Designing a nanobody against a bacterial acetyltransferase

The surface this nanobody covers is built from helices, strands and loops, with hydrophobic side chains lying among charged ones. It belongs to the bacterial [ribosomal protein bS18]-alanine N-acetyltransferase.

Target sequence: MELITGVRPMIGKDIEEVARLERVCFSEYWSENLIRSGLDSRLDTYFVYQDHDRILGYSIIRVLADEGEIQRIAVYPNYRRQGIARKLMDAMVSFSKTRGVRAIALEVRESNEGARKLYESYGFRQEAVRKGYYHSPQEDAVIMWNREI

Starting nanobody: QVQLQESGGGLVQAGGSLRLSCAASGRTSSLEMYGWFRKAPGKEREFVAAILLIFNFTYYADSVKGRFAFSRDNAKNTVYLQMNSLKPEDTAVYYCVAQKDFTAEIDDEDKYDYWGQGTQVTVSS

All structures and changes in binding here come from a computer model's assessment of predicted interfaces, not from measurement. Mutations are always in the nanobody, which is numbered sequentially. Each design builds on the current lead, initially the starting sequence.

Problem: In CDR2, Phe55 rests against target Pro9, Phe47 and Phe95, while Phe102 in CDR3 also meets Pro9. What follows from mutating phenylalanine 55 to leucine and phenylalanine 102 to aspartate?

Solution: Predicted affinity is far lower, and no reliable pose emerges. Removing both rings probably leaves a hydrophobic patch poorly covered.

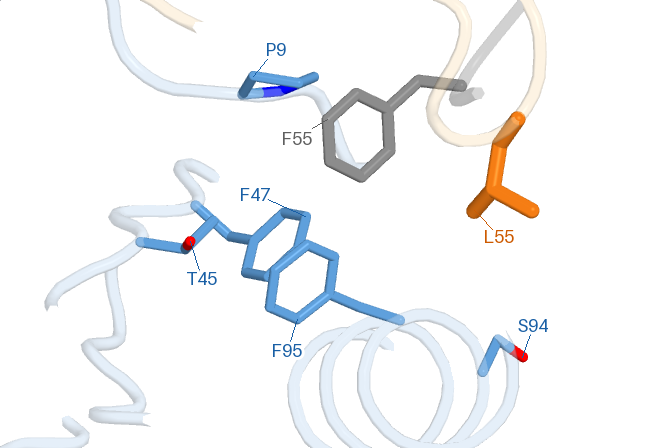
Phenylalanine 55 to leucine near target Pro9, Phe47 and Phe95, with the old side chain gray, the new orange and the target blue. Throughout, dashed lines are the polar contacts of just the one model drawn; the discussion ignores those that don't recur across predictions.

Problem: Glu32 in CDR1 forms a salt bridge with target Arg99, Ile54 touches target Thr98, and Asp101 pairs with target Arg42. How do glutamate 32 to methionine, isoleucine 54 to leucine and aspartate 101 to serine fare?

Solution: The design comes out behind in the prediction. Its placement is uncertain, perhaps because neither salt bridge can form.

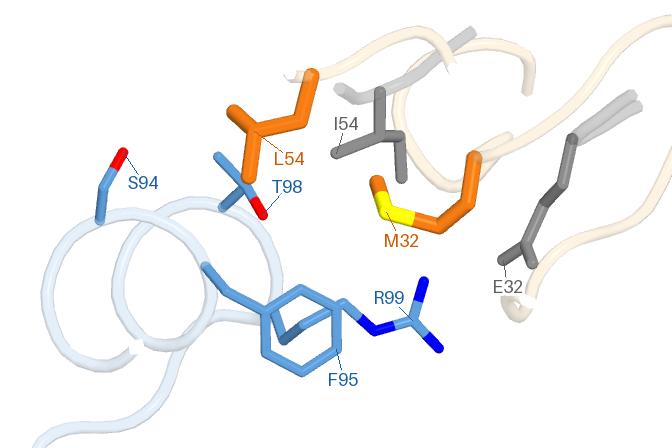
Isoleucine 54 to leucine and glutamate 32 to methionine near target Thr98 and Arg99.

Problem: What about glutamate 32 to arginine and isoleucine 54 to valine, opposite target Arg99 and Thr98?

Solution: The pair is predicted to be very damaging. No dependable structure results, but replacing a salt bridge with two positive charges plausibly causes repulsion.

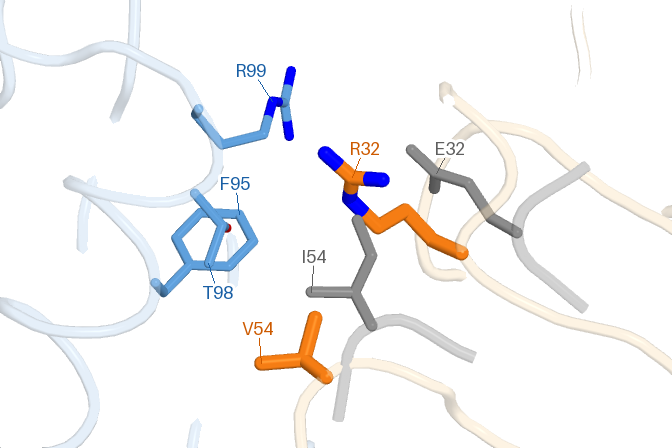
Isoleucine 54 to valine and glutamate 32 to arginine near target Thr98 and Arg99.

Problem: What does isoleucine 54 to leucine do alone, at the contact with target Thr98?

Solution: It is predicted to be tolerated, with no real change, and is not kept. Leucine leans on target Phe95 instead, apparently an even trade.

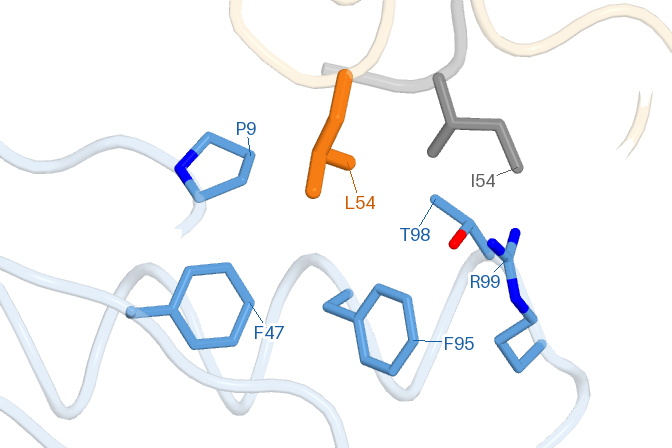
Isoleucine 54 to leucine near target Phe95 and Thr98.

Problem: In CDR3, Ala104 touches target Ile11 and Leu39 and shares a backbone hydrogen bond with target Gly12. Binder Ile106 also meets Ile11. How do alanine 104 to methionine and isoleucine 106 to phenylalanine compare?

Solution: They are strongly disfavored by the calculation, which cannot place the nanobody confidently. The larger side chains may crowd this close approach.

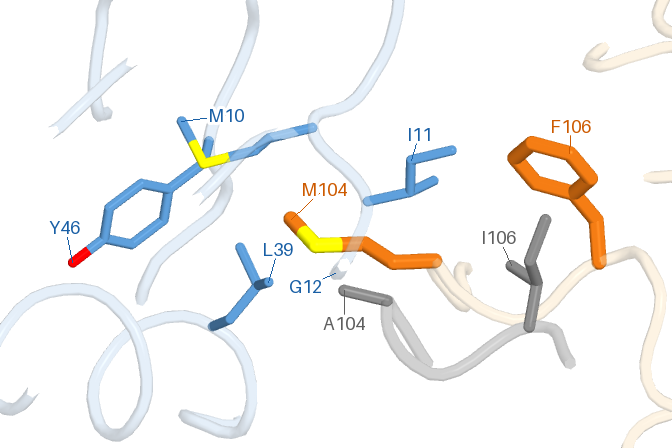
Alanine 104 to methionine and isoleucine 106 to phenylalanine near target Ile11 and Leu39.

Problem: Tyr59 in CDR2 touches target Arg8 and Ile11 and hydrogen bonds to the target's Pro9 backbone. What if tyrosine 59 to histidine joins alanine 104 to glutamate and isoleucine 106 to proline, both beside Ile11?

Solution: The design is predicted to bind far worse. Its contacts are unresolved, though burying a charge beside target Leu39 could be costly.

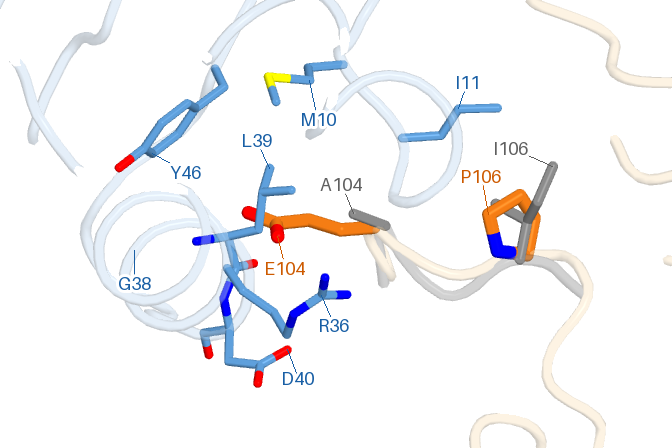
Alanine 104 to glutamate and isoleucine 106 to proline, overlaid on the earlier pose near target Ile11 and Leu39.

Problem: Returning to the salt bridges with target Arg99 and Arg42, what comes of glutamate 32 to lysine and aspartate 101 to serine?

Solution: Predicted affinity is lower, with no settled pose. Losing either bridge might contribute.

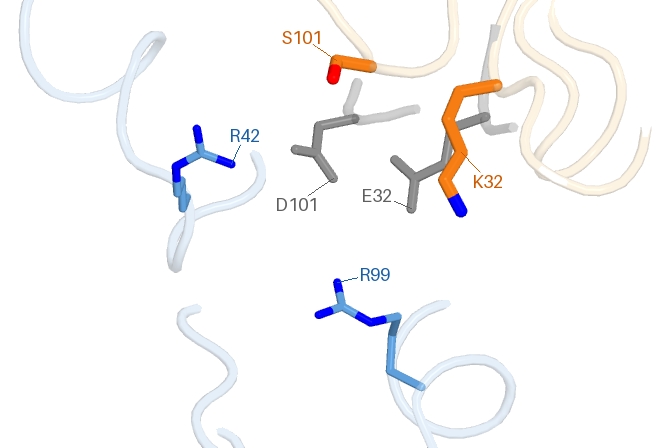
Aspartate 101 to serine and glutamate 32 to lysine near target Arg42 and Arg99.

Problem: Asp101 pairs with target Arg42, Ile106 meets target Ile11, and Asp107 has no regular partner. How do aspartate 101 to glutamate, isoleucine 106 to tryptophan and aspartate 107 to methionine perform?

Solution: They fall far behind in the prediction. Tryptophan may be too bulky here, but no trustworthy pose confirms it.

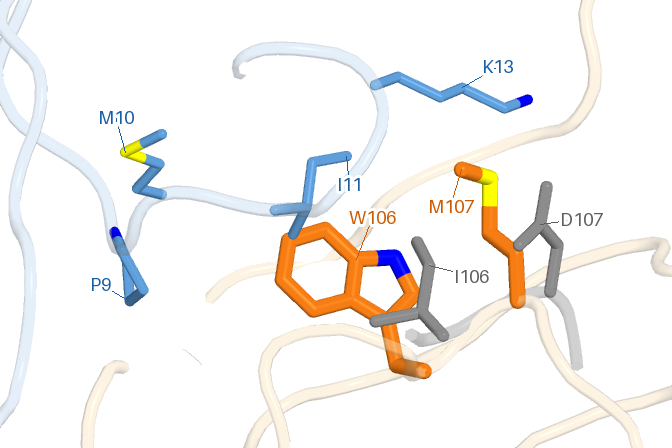
Isoleucine 106 to tryptophan and aspartate 107 to methionine, overlaid on the earlier pose near target Ile11 and Lys13.

Problem: Consider phenylalanine 55 to asparagine, at the patch around target Phe47, with alanine 104 to isoleucine, beside target Leu39. What happens?

Solution: The calculation heavily disfavors them and leaves the pose in doubt. Lost aromatic packing and crowding at 104 are both plausible causes.

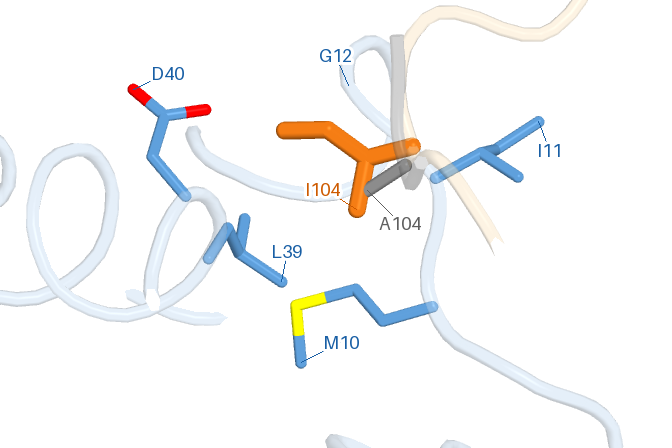
Alanine 104 to isoleucine near target Ile11, Gly12 and Leu39.

Problem: Asn56 in CDR2 makes no lasting contact, while Asp101 pairs with target Arg42. What do asparagine 56 to histidine and aspartate 101 to arginine bring?

Solution: The design is predicted to bind better and becomes the current lead. His56 has no steady partner, and Arg101 gives up the bridge and sits near the similarly charged target Arg99. These contacts do not explain the gain, but the bridge appears dispensable.

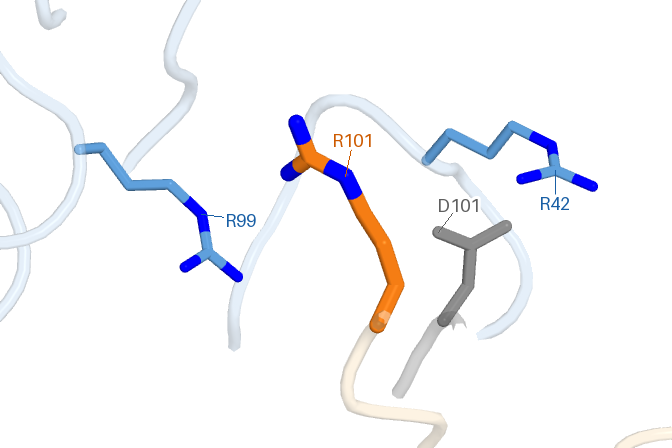
Aspartate 101 to arginine near target Arg42 and Arg99.

Problem: Glu32 pairs with target Arg99, Phe57 touches target Ile4 and Arg8, and Tyr59 bonds to the target's Pro9 backbone. What about glutamate 32 to leucine, phenylalanine 57 to histidine and tyrosine 59 to phenylalanine?

Solution: Predicted affinity drops sharply, and no convincing arrangement appears. Losing a charge, a hydroxyl and some hydrophobic surface together is probably too much.

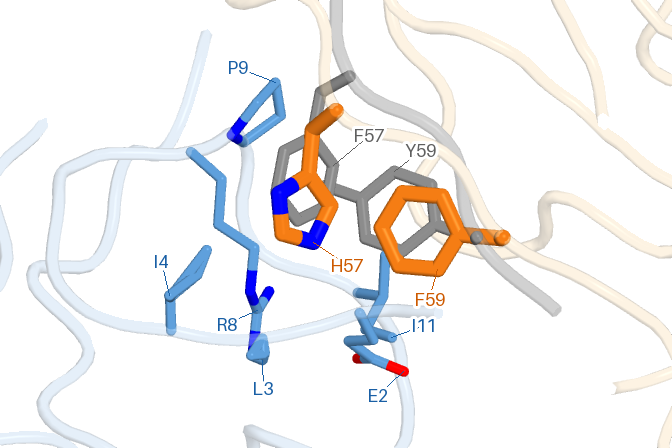
Phenylalanine 57 to histidine and tyrosine 59 to phenylalanine near target Ile4, Arg8 and Pro9.

Problem: Binder Leu52, Ala104 and Ile106 touch target Pro9, Leu39 and Ile11, respectively. How do leucine 52 to tyrosine, alanine 104 to proline and isoleucine 106 to proline fare?

Solution: Together they are predicted to be advantageous, and all carry forward. Each keeps its partner, and Pro104 retains the backbone bond to target Gly12 while also meeting Ile11. The pose shifts, bringing binder Phe55, Tyr59 and Phe102 against target Ala91, Lys13 and Thr45, respectively, as Tyr59 leaves target Arg8 and Pro9. Proline restricts the backbone, so the pair may hold CDR3 in a suitable shape, although Tyr52 could also contribute.

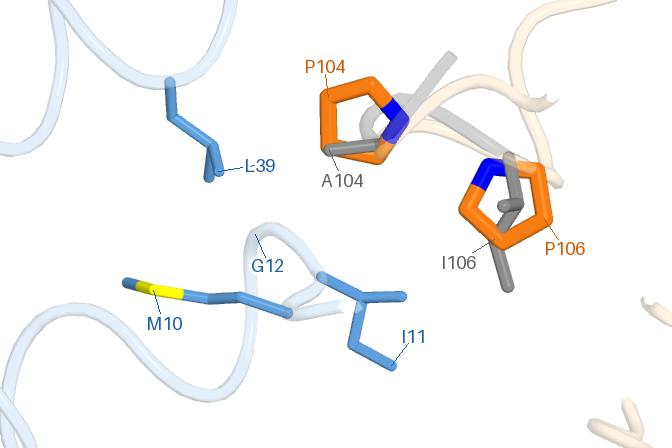
Alanine 104 to proline and isoleucine 106 to proline near target Ile11, Gly12 and Leu39.

Problem: Ile54 now only grazes target Phe95, and Glu109 in CDR3 has no steady partner. What follows from isoleucine 54 to leucine and glutamate 109 to proline?

Solution: The design is predicted to bind worse. Leu54 meets target Thr98 and Tyr52 reaches target Ile11, but Tyr59 loses target Lys13. Since leucine was tolerated earlier, Pro109 may be distorting the loop from outside the interface.

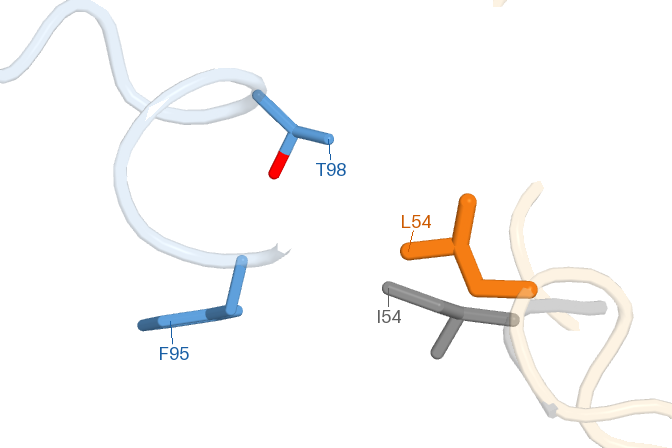
Isoleucine 54 to leucine near target Phe95 and Thr98.

Problem: Neither Thr58 in CDR2 nor Gln99 in CDR3 consistently touches the target. What do threonine 58 to glycine and glutamine 99 to isoleucine do?

Solution: They are disfavored by the calculation. Gly58 merely brushes target Glu2 and Ile4, and Ile99 finds no partner, so the contacts offer little explanation.

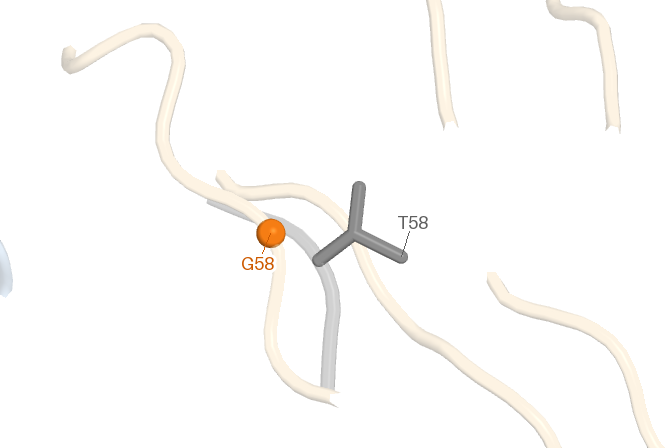
Threonine 58 to glycine, with no target residue close enough to draw.

Problem: Glu105 in CDR3 lies near another acid, target Asp40. What if glutamate 105 to aspartate accompanies isoleucine 54 to leucine, at the light contact with target Phe95?

Solution: This design comes out ahead in the prediction and is now the current lead. Asp105 remains near target Asp40 but forms a salt bridge with target Arg36, which may offset the repulsion. Leu54 skims target Thr98 and Arg99, Tyr52 gains target Ile11, and Phe55 loses target Ala91.

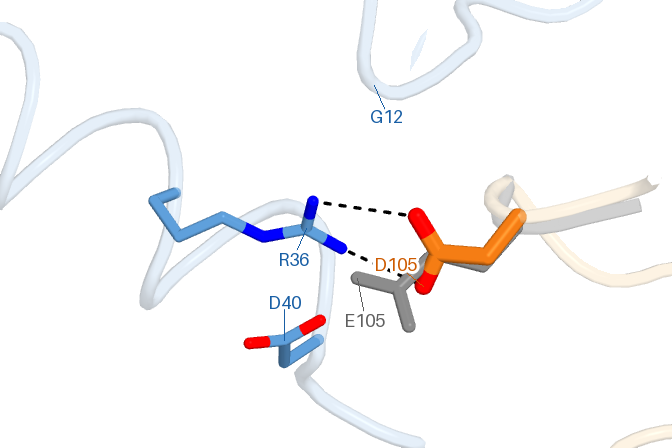
Glutamate 105 to aspartate near target Arg36 and Asp40.

Problem: Thr58 now grazes target Met1 and Glu2, Arg101 hydrogen bonds to the target's Arg42 backbone, and Pro104 rests on target Leu39. How do threonine 58 to alanine, arginine 101 to proline and proline 104 to alanine compare?

Solution: Predicted affinity is much lower. Ala104 preserves proline's contacts, but Ala58 and Pro101 have no stable partners, and Tyr52 loses target Ile11. An altered CDR3 shape could be responsible.

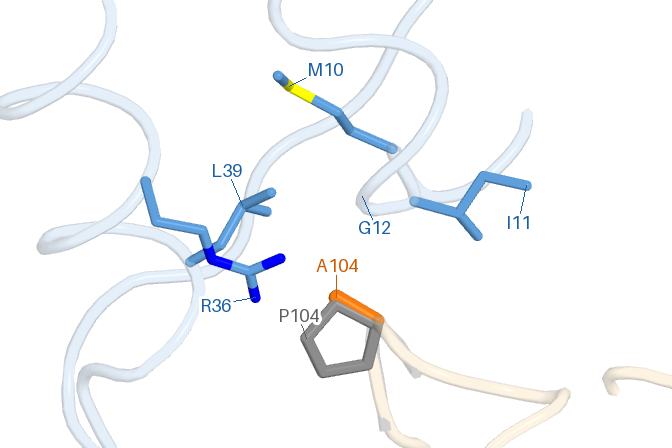
Proline 104 to alanine near target Gly12 and Leu39.

Problem: With Thr58 retained, what do arginine 101 to proline and proline 104 to alanine do at those contacts with target Arg42 and Leu39?

Solution: They too are predicted to be very damaging, so the loss does not require Ala58. The hydrogen bond from position 101 disappears, as does Asp105's bridge to target Arg36. Relocating a proline may misalign the loop, though neither mutation is isolated.

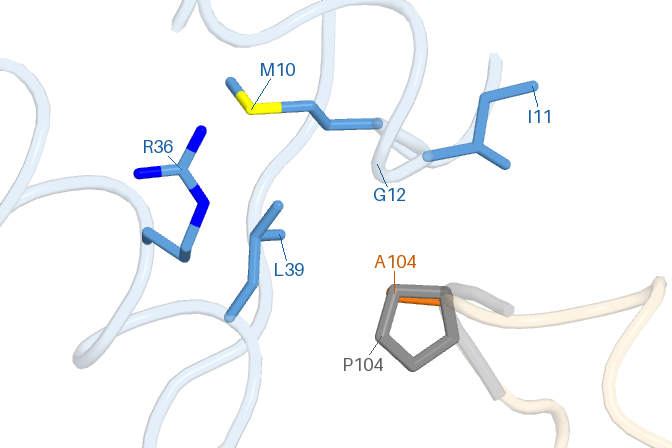
Proline 104 to alanine near target Gly12, Arg36 and Leu39.

Problem: Asp105 pairs with target Arg36 while lying close to target Asp40. What happens with aspartate 105 to tryptophan?

Solution: Predicted affinity is higher, and the mutation is kept. Trp105 spreads over target Gly12, Ile15, Leu39 and Asp40 and hydrogen bonds to Asp40. Broader packing and relief from charge repulsion probably outweigh the lost salt bridge.

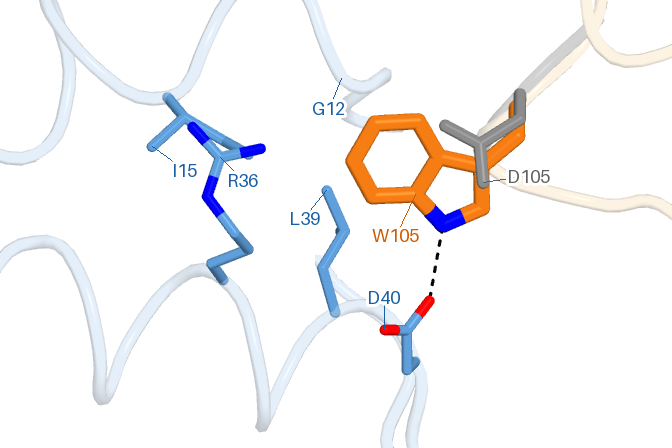
Aspartate 105 to tryptophan near target Gly12, Ile15, Leu39 and Asp40.

This last design is the best overall, with a confidently modelled interface and far better predicted binding than the start. Its new residues are Tyr52, Leu54, His56, Arg101, Pro104, Trp105 and Pro106.

Final nanobody: QVQLQESGGGLVQAGGSLRLSCAASGRTSSLEMYGWFRKAPGKEREFVAAIYLLFHFTYYADSVKGRFAFSRDNAKNTVYLQMNSLKPEDTAVYYCVAQKRFTPWPDDEDKYDYWGQGTQVTVSS

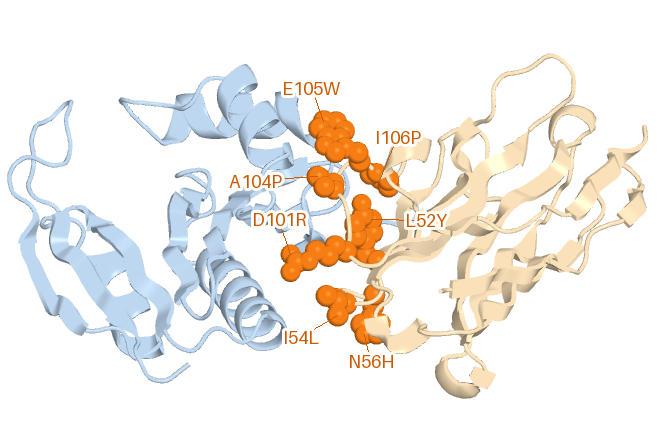
The final complex, with the target pale blue, the nanobody pale orange and mutated side chains as orange spheres.

Against this target, the predictions favor aromatic coverage: binder Phe55 on target Pro9 and Phe47, Phe57 on target Arg8 and Pro9, Tyr59 on target Ile11 and Lys13, and Phe102 on target Thr45 and Phe95. Tryptophan at 105, beside target Leu39 and Asp40, is the only gain traced to a single mutation. The favored designs flank that position with compact prolines, preserve the backbone bond to target Gly12, and keep an acid at 32 facing target Arg99.

The predictions disfavor designs with larger side chains at 104 or 106, no ring at 55, no acid at 32, or proline replacing Arg101. Those warnings come from combined mutations, so each position's share remains uncertain.